The binding site on this DUF5329 family protein posed a problem of mixed chemistry. Its mostly helical surface combined small hydroxyl-bearing residues, exposed hydrophobic side chains and charges of both signs, so a binder had to cover nonpolar surface without stranding polar groups away from water.

The target sequence was: MHYAIAALVVCQTVLFSHVCRADEQEIQYLLTTLSTSECTFSRNGKQYQAAEAFSHLQKKYSHVKKRIHTTEDFIEKVATKSSLSGKKYEVNCTETTRPAGKWLYEILSDYRKKGQ

The starting binder, a nanobody, was: QVQLQESGGGLVEAGGSLRLSCLGSGLVRLIPKWGWFRQAPGKEREFVASILWALGTTNYADSVKGRFTISRDNAKNTVYLQMSSLKPEDTAVYYCAGQLGPSSYVWGQGTQVTVSS

Structure prediction before any mutation:
């Protein structure tokens, strides 16, 4: 009983700081990797710097957060394509351009391997 | 708390090599981008190299391309800077950095590298 109460309190406090739940930690890692990348991002035919793309995805995520239950939900529903146009987001790094969703799945896969 | 600890600095002759190490401790798993910066006396700190931990993607300052290699060791939470073909102008205090956000960094204490002619 005492450990269960302490665990719940720590988890709730950490959850507000985005450290408690595994999916929330993963989503925060993806967003932070995006914001610290030296890539540009294409959305609806326009290119954005990493910080602008981060702000956009963070706002979009906050709007639909109740429907996001897994990291995969986040990638597919928030970070893959425009809700209005259906056009896929792209990430442009160095001399390569890739779908943003696929790029984020690769980062997630590597993150999960380190967690083993 | 995140802490970064550099090691491997020292005195080396021009043309020589050194390997710097940056050991992370604490909540280092959440640091998506690691890097090296350097500061020579009387100059501003300048970027040397970076690595995105998840993908291993690297970036280098033009002045060190082809001579320095940044790498990581996932099991040891350690980032390395292999420096080769060292020149006197590489003399500086080298700092390890972890980037947690666009303007959010954690820094190590620095390690002195001195390249003699």
């Amino acid at each position: 009983m005492h450990y269960a109460i302490a665990a719940l309190v720590v988890c709730q406090t950490v959850l507000f700081s985005h450290v408690c739940r595994a999916d929330e930690q993963e989503i925060q890692y993806l967003l932070t990797t995006l914001s610290t990348s030296e890539c540009t991002f294409s959305r609806n035919g326009k290119q954005y710097q990493a910080a602008e793309a981060f702000s956009h995805l963070q706002k979009k995520y906050s709007h639909v957060k109740k429907r996001i239950h897994t990291t995969e939900d986040f990638i597919e529903k928030v970070a893959t394509k425009s809700s209005l146009s259906g056009k896929k987001y792209e990430v442009n790094c160095t001399e390569t351009t890739r779908p943003a969703g696929k790029w984020l799945y690769e980062i997630l896969s590597d993150y999960r391997k380190k967690g083993q | 708390q995140v802490q970064l600890q550099e090691s491997g600095g020292g005195l080396v002759e021009a043309g020589g090599s050194l390997r710097l190490s940056c050991l992370g401790s604490g909540l280092v798993r959440l640091i998506p981008k690691w890097g090296w910066f350097r500061q020579a006396p009387g100059k501003e700190r300048e970027f040397v190299a970076s690595i995105l931990w998840a993908l291993g993607t690297t970036n280098y300052a033009d002045s060190v391309k082809g001579r320095f290699t940044i790498s990581r060791d996932n099991a040891k939470n350690t980032v390395y800077l292999q420096m080769s073909s060292l020149k006197p102008e590489d003399t500086a205090v080298y700092y390890c950095a972890g980037q947690l956000g666009p303007s959010s960094y954690v820094w190590g204490q620095g390690t002195q590298v001195t390249v003699s002619s």

Residues are numbered sequentially along each chain, not by an antibody scheme. All structures and effects described here are computed predictions, and none was tested experimentally.

In the starting complex, the binder's CDR1 loop placed R29 against target Y111, P32 against target Y29, T32 and T33, and K33 against target T36 and E38. CDR2 reached target S37, E38, W103, I107, D110 and K114, while CDR3 met target S35 and T36. Each mutant was built on and compared with the baseline, the best design up to that point.

## Mutant 1: position 59

Given N to T at position 59, the mutant was expected to roughly equal the baseline in binding. The CDR2 asparagine had rested against target E38, whereas the shorter, branched threonine only grazed it, suggesting that this contact contributed little. The starting design remained the baseline.

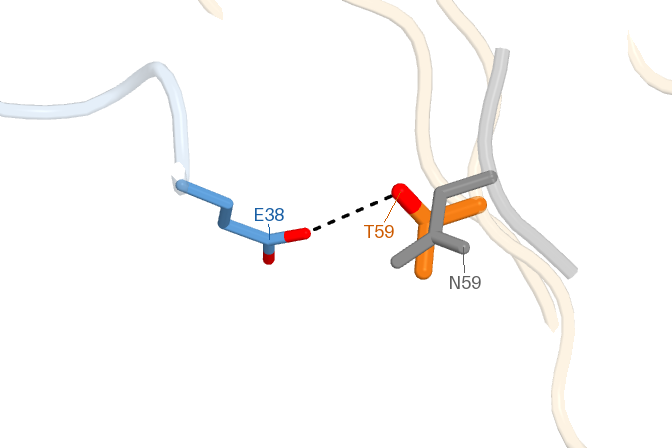
N to T at position 59, with the old side chain gray, the new one orange and target E38 blue. These views use one predicted model apiece and draw its polar contacts as dashes; some don't hold up in repeat predictions, and the text doesn't count them.

## Mutant 2: position 55

Judged against the baseline, L to R at position 55 conferred diminished predicted binding and was dropped. The CDR2 leucine had lain against target W103 and I107, but the arginine mutant could not be placed reliably. A charged group probably suited this hydrophobic patch poorly.

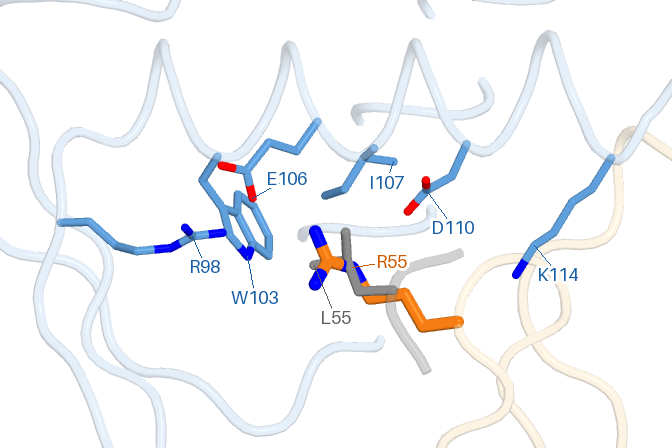
L to R at position 55, with target W103, E106 and I107.

## Mutant 3: position 101

In the model, G to I at position 101 seemed strongly favorable to binding. The CDR3 glycine had only brushed target T32 and T36, whereas isoleucine reached target V9. The added nonpolar surface, or a stiffer loop, may have outweighed a lost contact between binder P32 and target Y29. This mutant became the baseline.

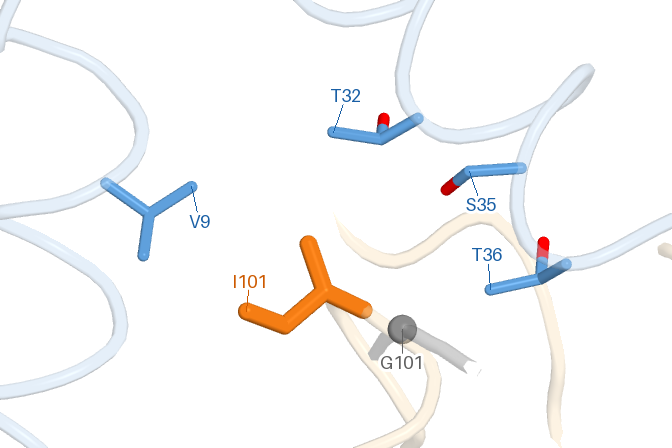
G to I at position 101, with target V9, T32 and T36.

## Mutant 4: position 101

With I to T at position 101, binding was expected to fall short of the baseline. Contact with target V9 gave way to a marginal approach to target T36. Both side chains are beta-branched, so isoleucine's size and hydrophobicity probably mattered beyond any stiffening of the loop. Isoleucine was retained.

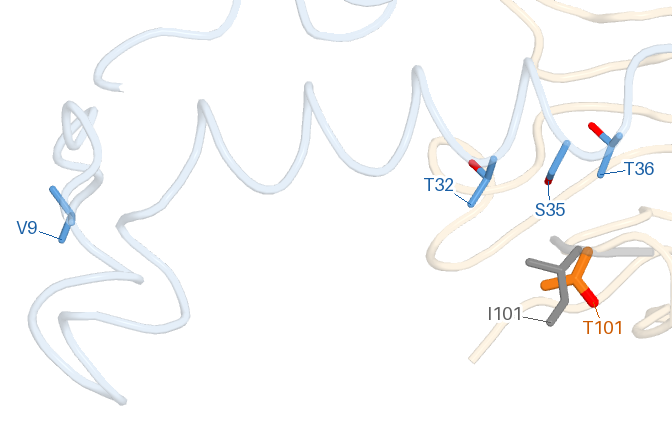
I to T at position 101, with target V9 and T36.

## Mutant 5: position 32

Relative to the baseline, P to Q at position 32 greatly diminished predicted binding and was discarded. The CDR1 proline had nestled against target T32, T33 and T36, and glutamine yielded no dependable bound arrangement. The compact ring may have both fitted these threonines and held the loop in shape.

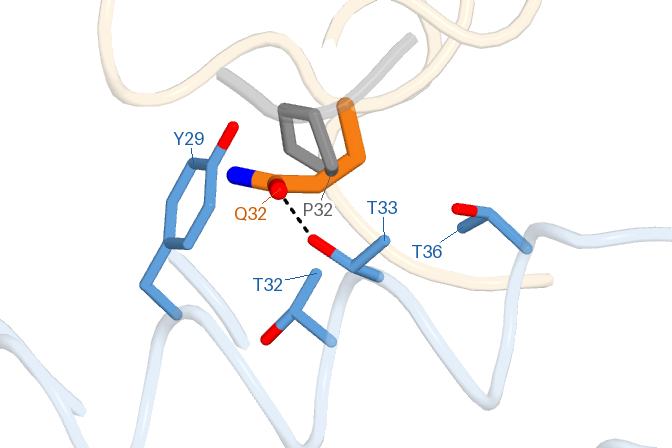
P to Q at position 32, with target T32, T33 and T36.

## Mutant 6: position 59

Placed in the baseline that now carried I101, N to T at position 59 appeared inconsequential for predicted binding. Here the asparagine scarcely reached target E38, while threonine lay against it and formed a hydrogen bond. That bond may merely have replaced one to water. The mutation was not kept.

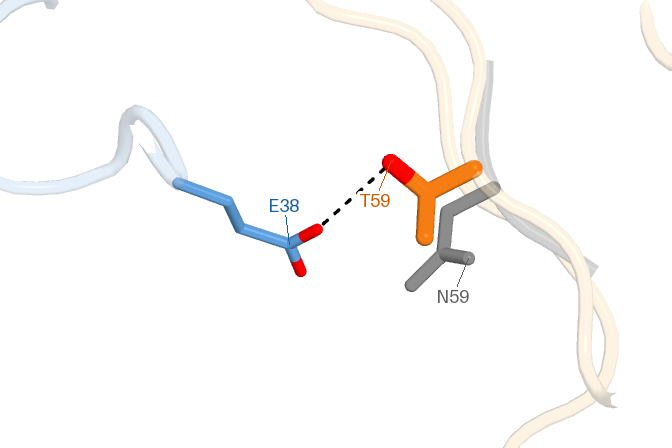
N to T at position 59, with target E38.

## Mutant 7: position 54

Given A to Y at position 54, the mutant was expected to bind far less well than the baseline. The CDR2 alanine had sat against target I107 and D110, and the tyrosine mutant's placement was uncertain. A space suited to a methyl group plausibly could not hold an aromatic ring. Alanine stayed.

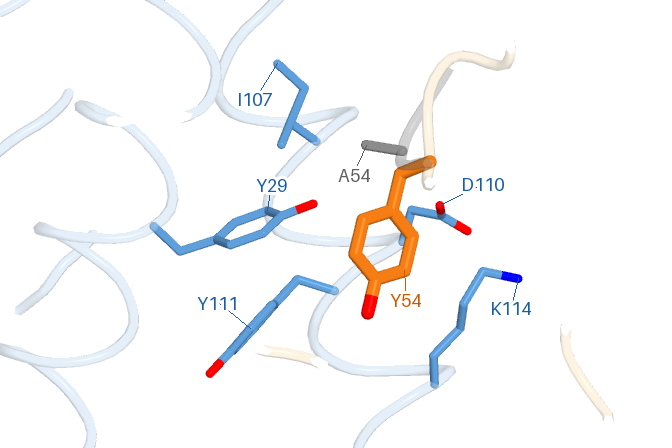
A to Y at position 54, with target I107, D110 and Y111.

## Mutant 8: position 106

Compared with the baseline, V to N at position 106 conferred essentially no change in computed binding. Neither residue at this CDR3 position engaged the target consistently, which probably explained why the added polarity was tolerated. The baseline was unchanged.

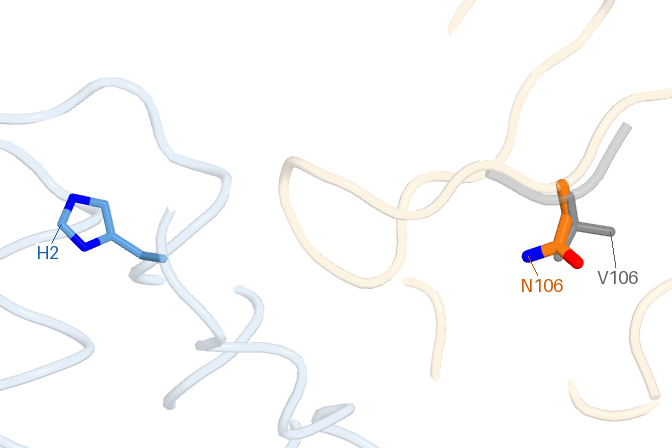
V to N at position 106, with target H2.

## Mutant 9: position 53

The mutation W to L at position 53 seemed highly unfavorable to modelled binding and was set aside. The CDR2 tryptophan had leaned on target K114, whereas leucine hydrogen-bonded to it through the binder backbone. Binder R29 lost its contact with target K114 and its hydrogen bond to the target Y111 backbone, and binder A54 parted from target D110. The broad ring may therefore have supported neighboring contacts.

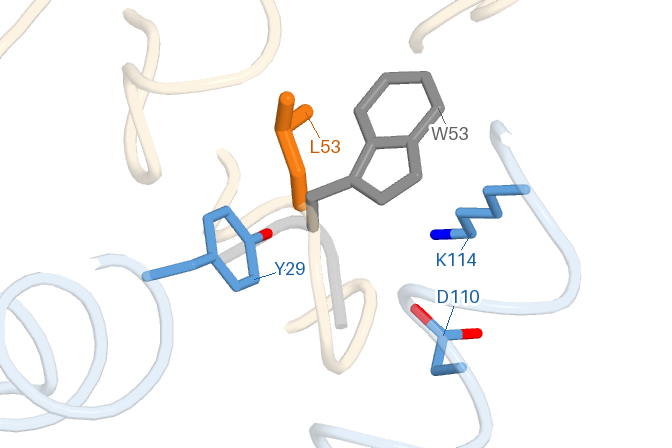
W to L at position 53, with target D110 and K114.

## Mutant 10: position 55

With L to F at position 55, the mutant was expected to surpass the baseline in binding. Phenylalanine kept leucine's partners, target W103 and I107, although binder A54 lost contact with target D110. The contacts alone did not explain the gain, but an aromatic ring may have covered the hydrophobic patch more fully. F55 joined I101 in the baseline.

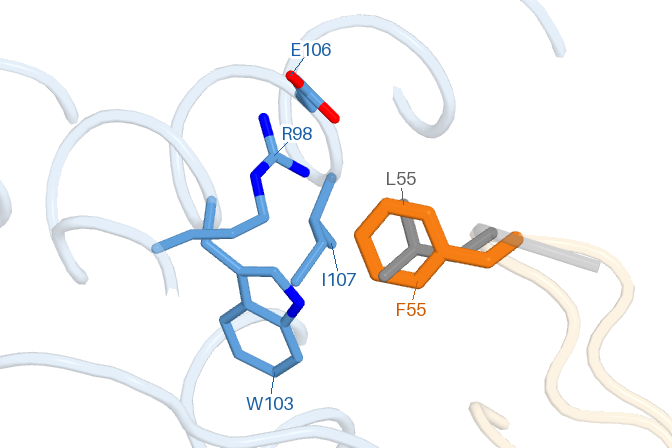
L to F at position 55, with target W103 and I107.

## Mutant 11: position 102

Judged against that baseline, P to L at position 102 weakened predicted binding and was not adopted. The CDR3 proline had touched target S35, but leucine found no lasting partner. The binder moved, and its R29 gained a hydrogen bond to target Y111. That bond apparently could not offset the loss of proline's contact or its restraint on the loop.

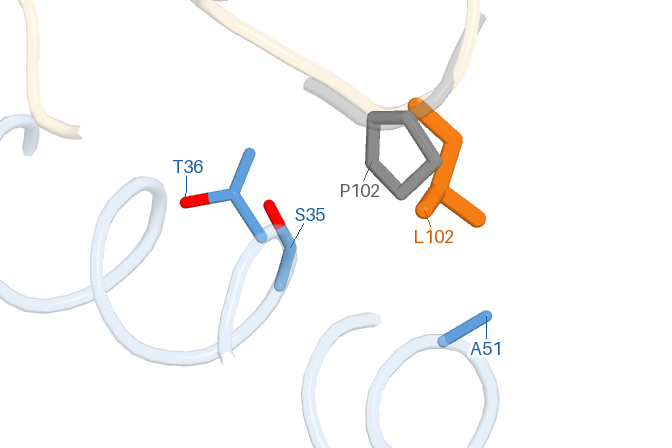
P to L at position 102, with target S35, T36 and A51.

## Mutant 12: position 53

When placed in the baseline, W to E at position 53 appeared favorable to computed binding. Glutamate replaced the ring's contact with target K114 with a salt bridge and a hydrogen bond from the binder backbone. As the binder resettled, its R29 left target K114 and gained a hydrogen bond to target Y111, and its L100 met target T32. Leucine had also made a backbone bond to the lysine, so charge pairing was the likelier benefit. E53 was carried forward with F55 and I101.

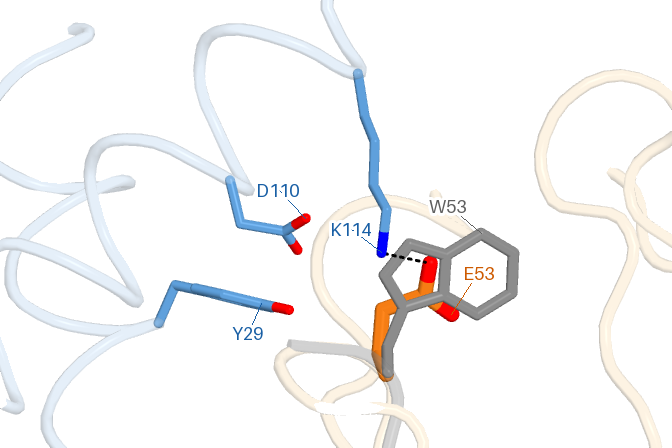
W to E at position 53, with target Y29, D110 and K114.

## Mutant 13: position 32

Given P to S at position 32, binding was expected to fall far below the baseline. Serine still touched target T32 and T33, and it hydrogen-bonded to target T36. The binder repositioned, bringing its L30 to target Q25 and its P102 to target F54, but drawing its L52 from target T33 and its L100 from target T32. Together with the glutamine result, this suggested that polar groups could not substitute for proline's rigid shape. Proline was retained.

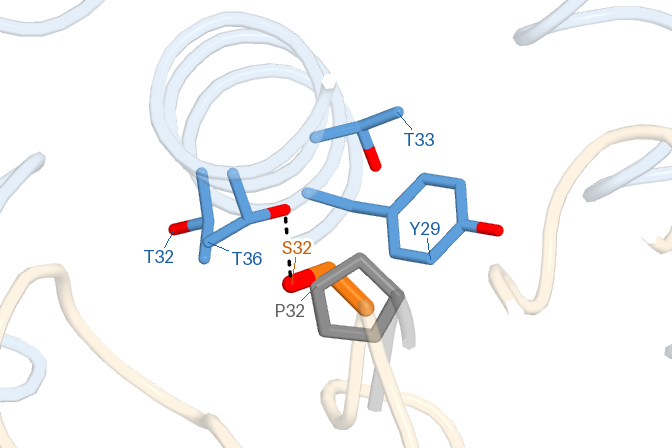
P to S at position 32, with target T32, T33 and T36.

## Mutant 14: position 30

Relative to the baseline, L to I at position 30 conferred no appreciable change in predicted binding. The CDR1 leucine had skimmed target Q25, Y29, T32 and Y111, while isoleucine settled against target Q25. The position seemed peripheral enough to accept either isomer, and leucine stayed.

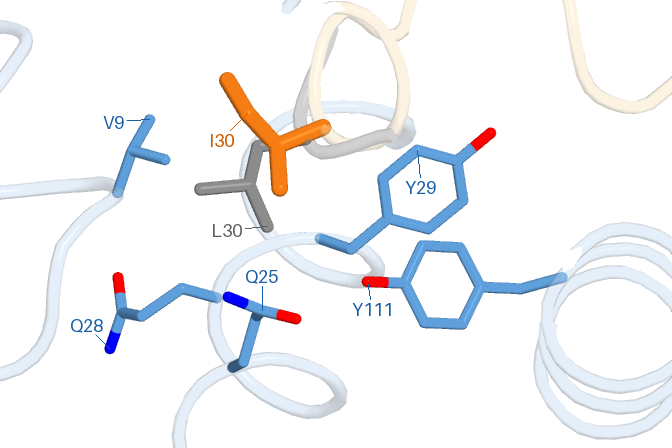
L to I at position 30, with target Q25, Y29 and Y111.

## Mutant 15: position 52

In the model, L to S at position 52 seemed severely unfavorable to binding. The CDR2 leucine had spanned target T33 and S37, whereas serine held neither. Binder L100 also lost target T32, although binder L30 reached target Y111. The small polar side chain probably left a gap in the interface, and the mutation was discarded.

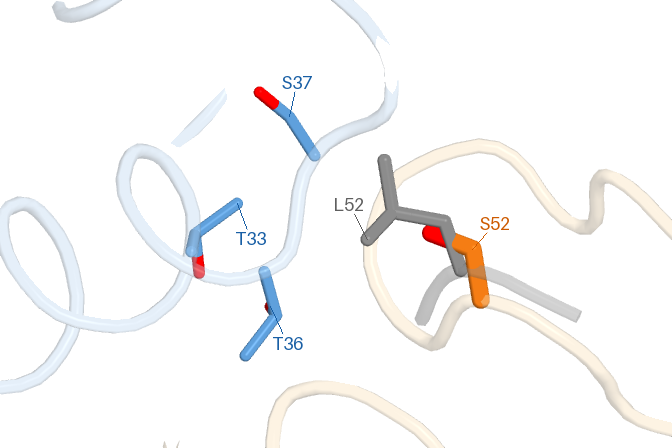
L to S at position 52, with target T33, T36 and S37.

## Mutant 16: position 53

With E to Q at position 53, the mutant was expected to trail the baseline in binding. Glutamine kept the backbone hydrogen bond to target K114 and touched target Y29, but lacked the salt bridge. Binder R29 lost a hydrogen bond to target Y111 and binder L52 left target T33, while binder L30 met target Q25. Since glutamine resembles glutamate in size, the result supported a role for the negative charge. Glutamate was kept.

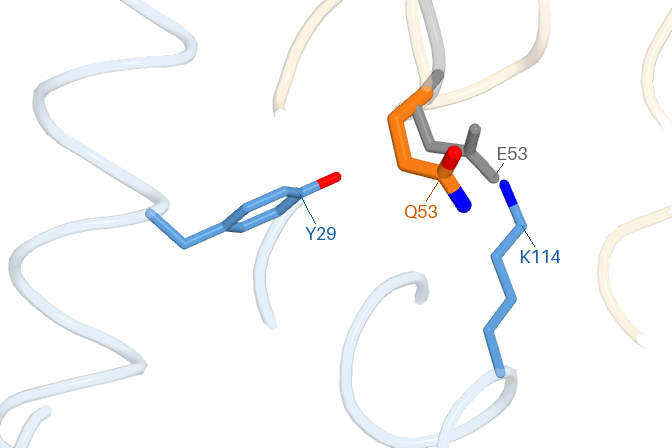
E to Q at position 53, with target Y29 and K114.

## Mutant 17: position 59

Compared with the baseline, N to S at position 59 left predicted binding about the same and was not adopted. In this background the asparagine hydrogen-bonded to target E38, which serine hardly reached. As with threonine, the closeness of this contact seemed to matter little.

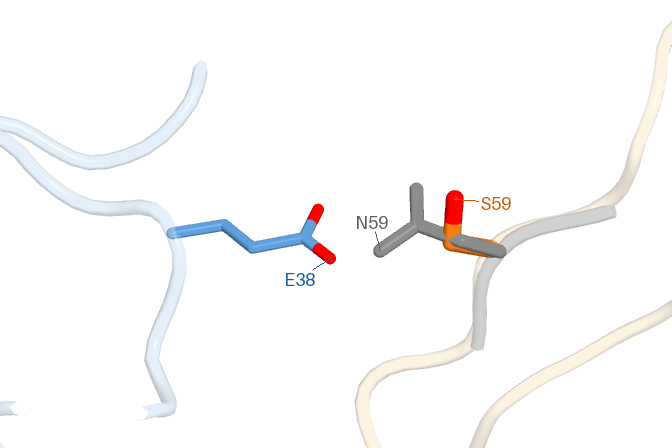
N to S at position 59, with target E38.

## The final design and the target's preferences

The best design was mutant 12, which combined G to I at position 101, L to F at position 55 and W to E at position 53. It was predicted to bind far better than the starting nanobody, and its interface was modelled with confidence.

Its sequence was: QVQLQESGGGLVEAGGSLRLSCLGSGLVRLIPKWGWFRQAPGKEREFVASILEAFGTTNYADSVKGRFTISRDNAKNTVYLQMSSLKPEDTAVYYCAGQLIPSSYVWGQGTQVTVSS

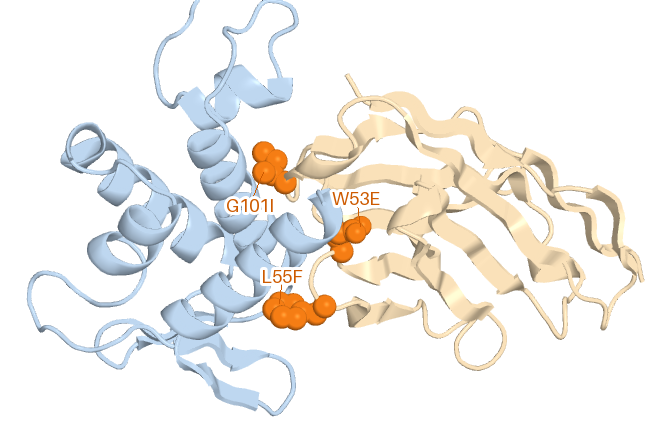
The final complex, with the target pale blue, the binder pale orange and the side chains that differ from the start as orange spheres.

The predictions favored a binder with an aromatic ring at position 55 over target W103 and I107, a small residue at position 54 beside target I107, and a negative charge at position 53 facing target K114. Along the target's threonine and serine stretch, they favored nonpolar shapes: proline at binder positions 32 and 102, leucine at 52 and isoleucine at 101. That isoleucine finally lay against target T32 rather than V9, so its exact partner was less certain.

Binder R29 hydrogen-bonded to target Y111, and binder K33 bonded to the target T36 backbone and paired with target E38, but neither was varied, so their importance remained untested. Binder positions 30, 59 and 106 tolerated the substitutions tried without benefit. The predictions argued against arginine at binder position 55, a bulky ring at 54, leucine or glutamine in place of the acid at 53, smaller polar residues at 52 or 101, and replacement of either interface proline, even where a new hydrogen bond resulted.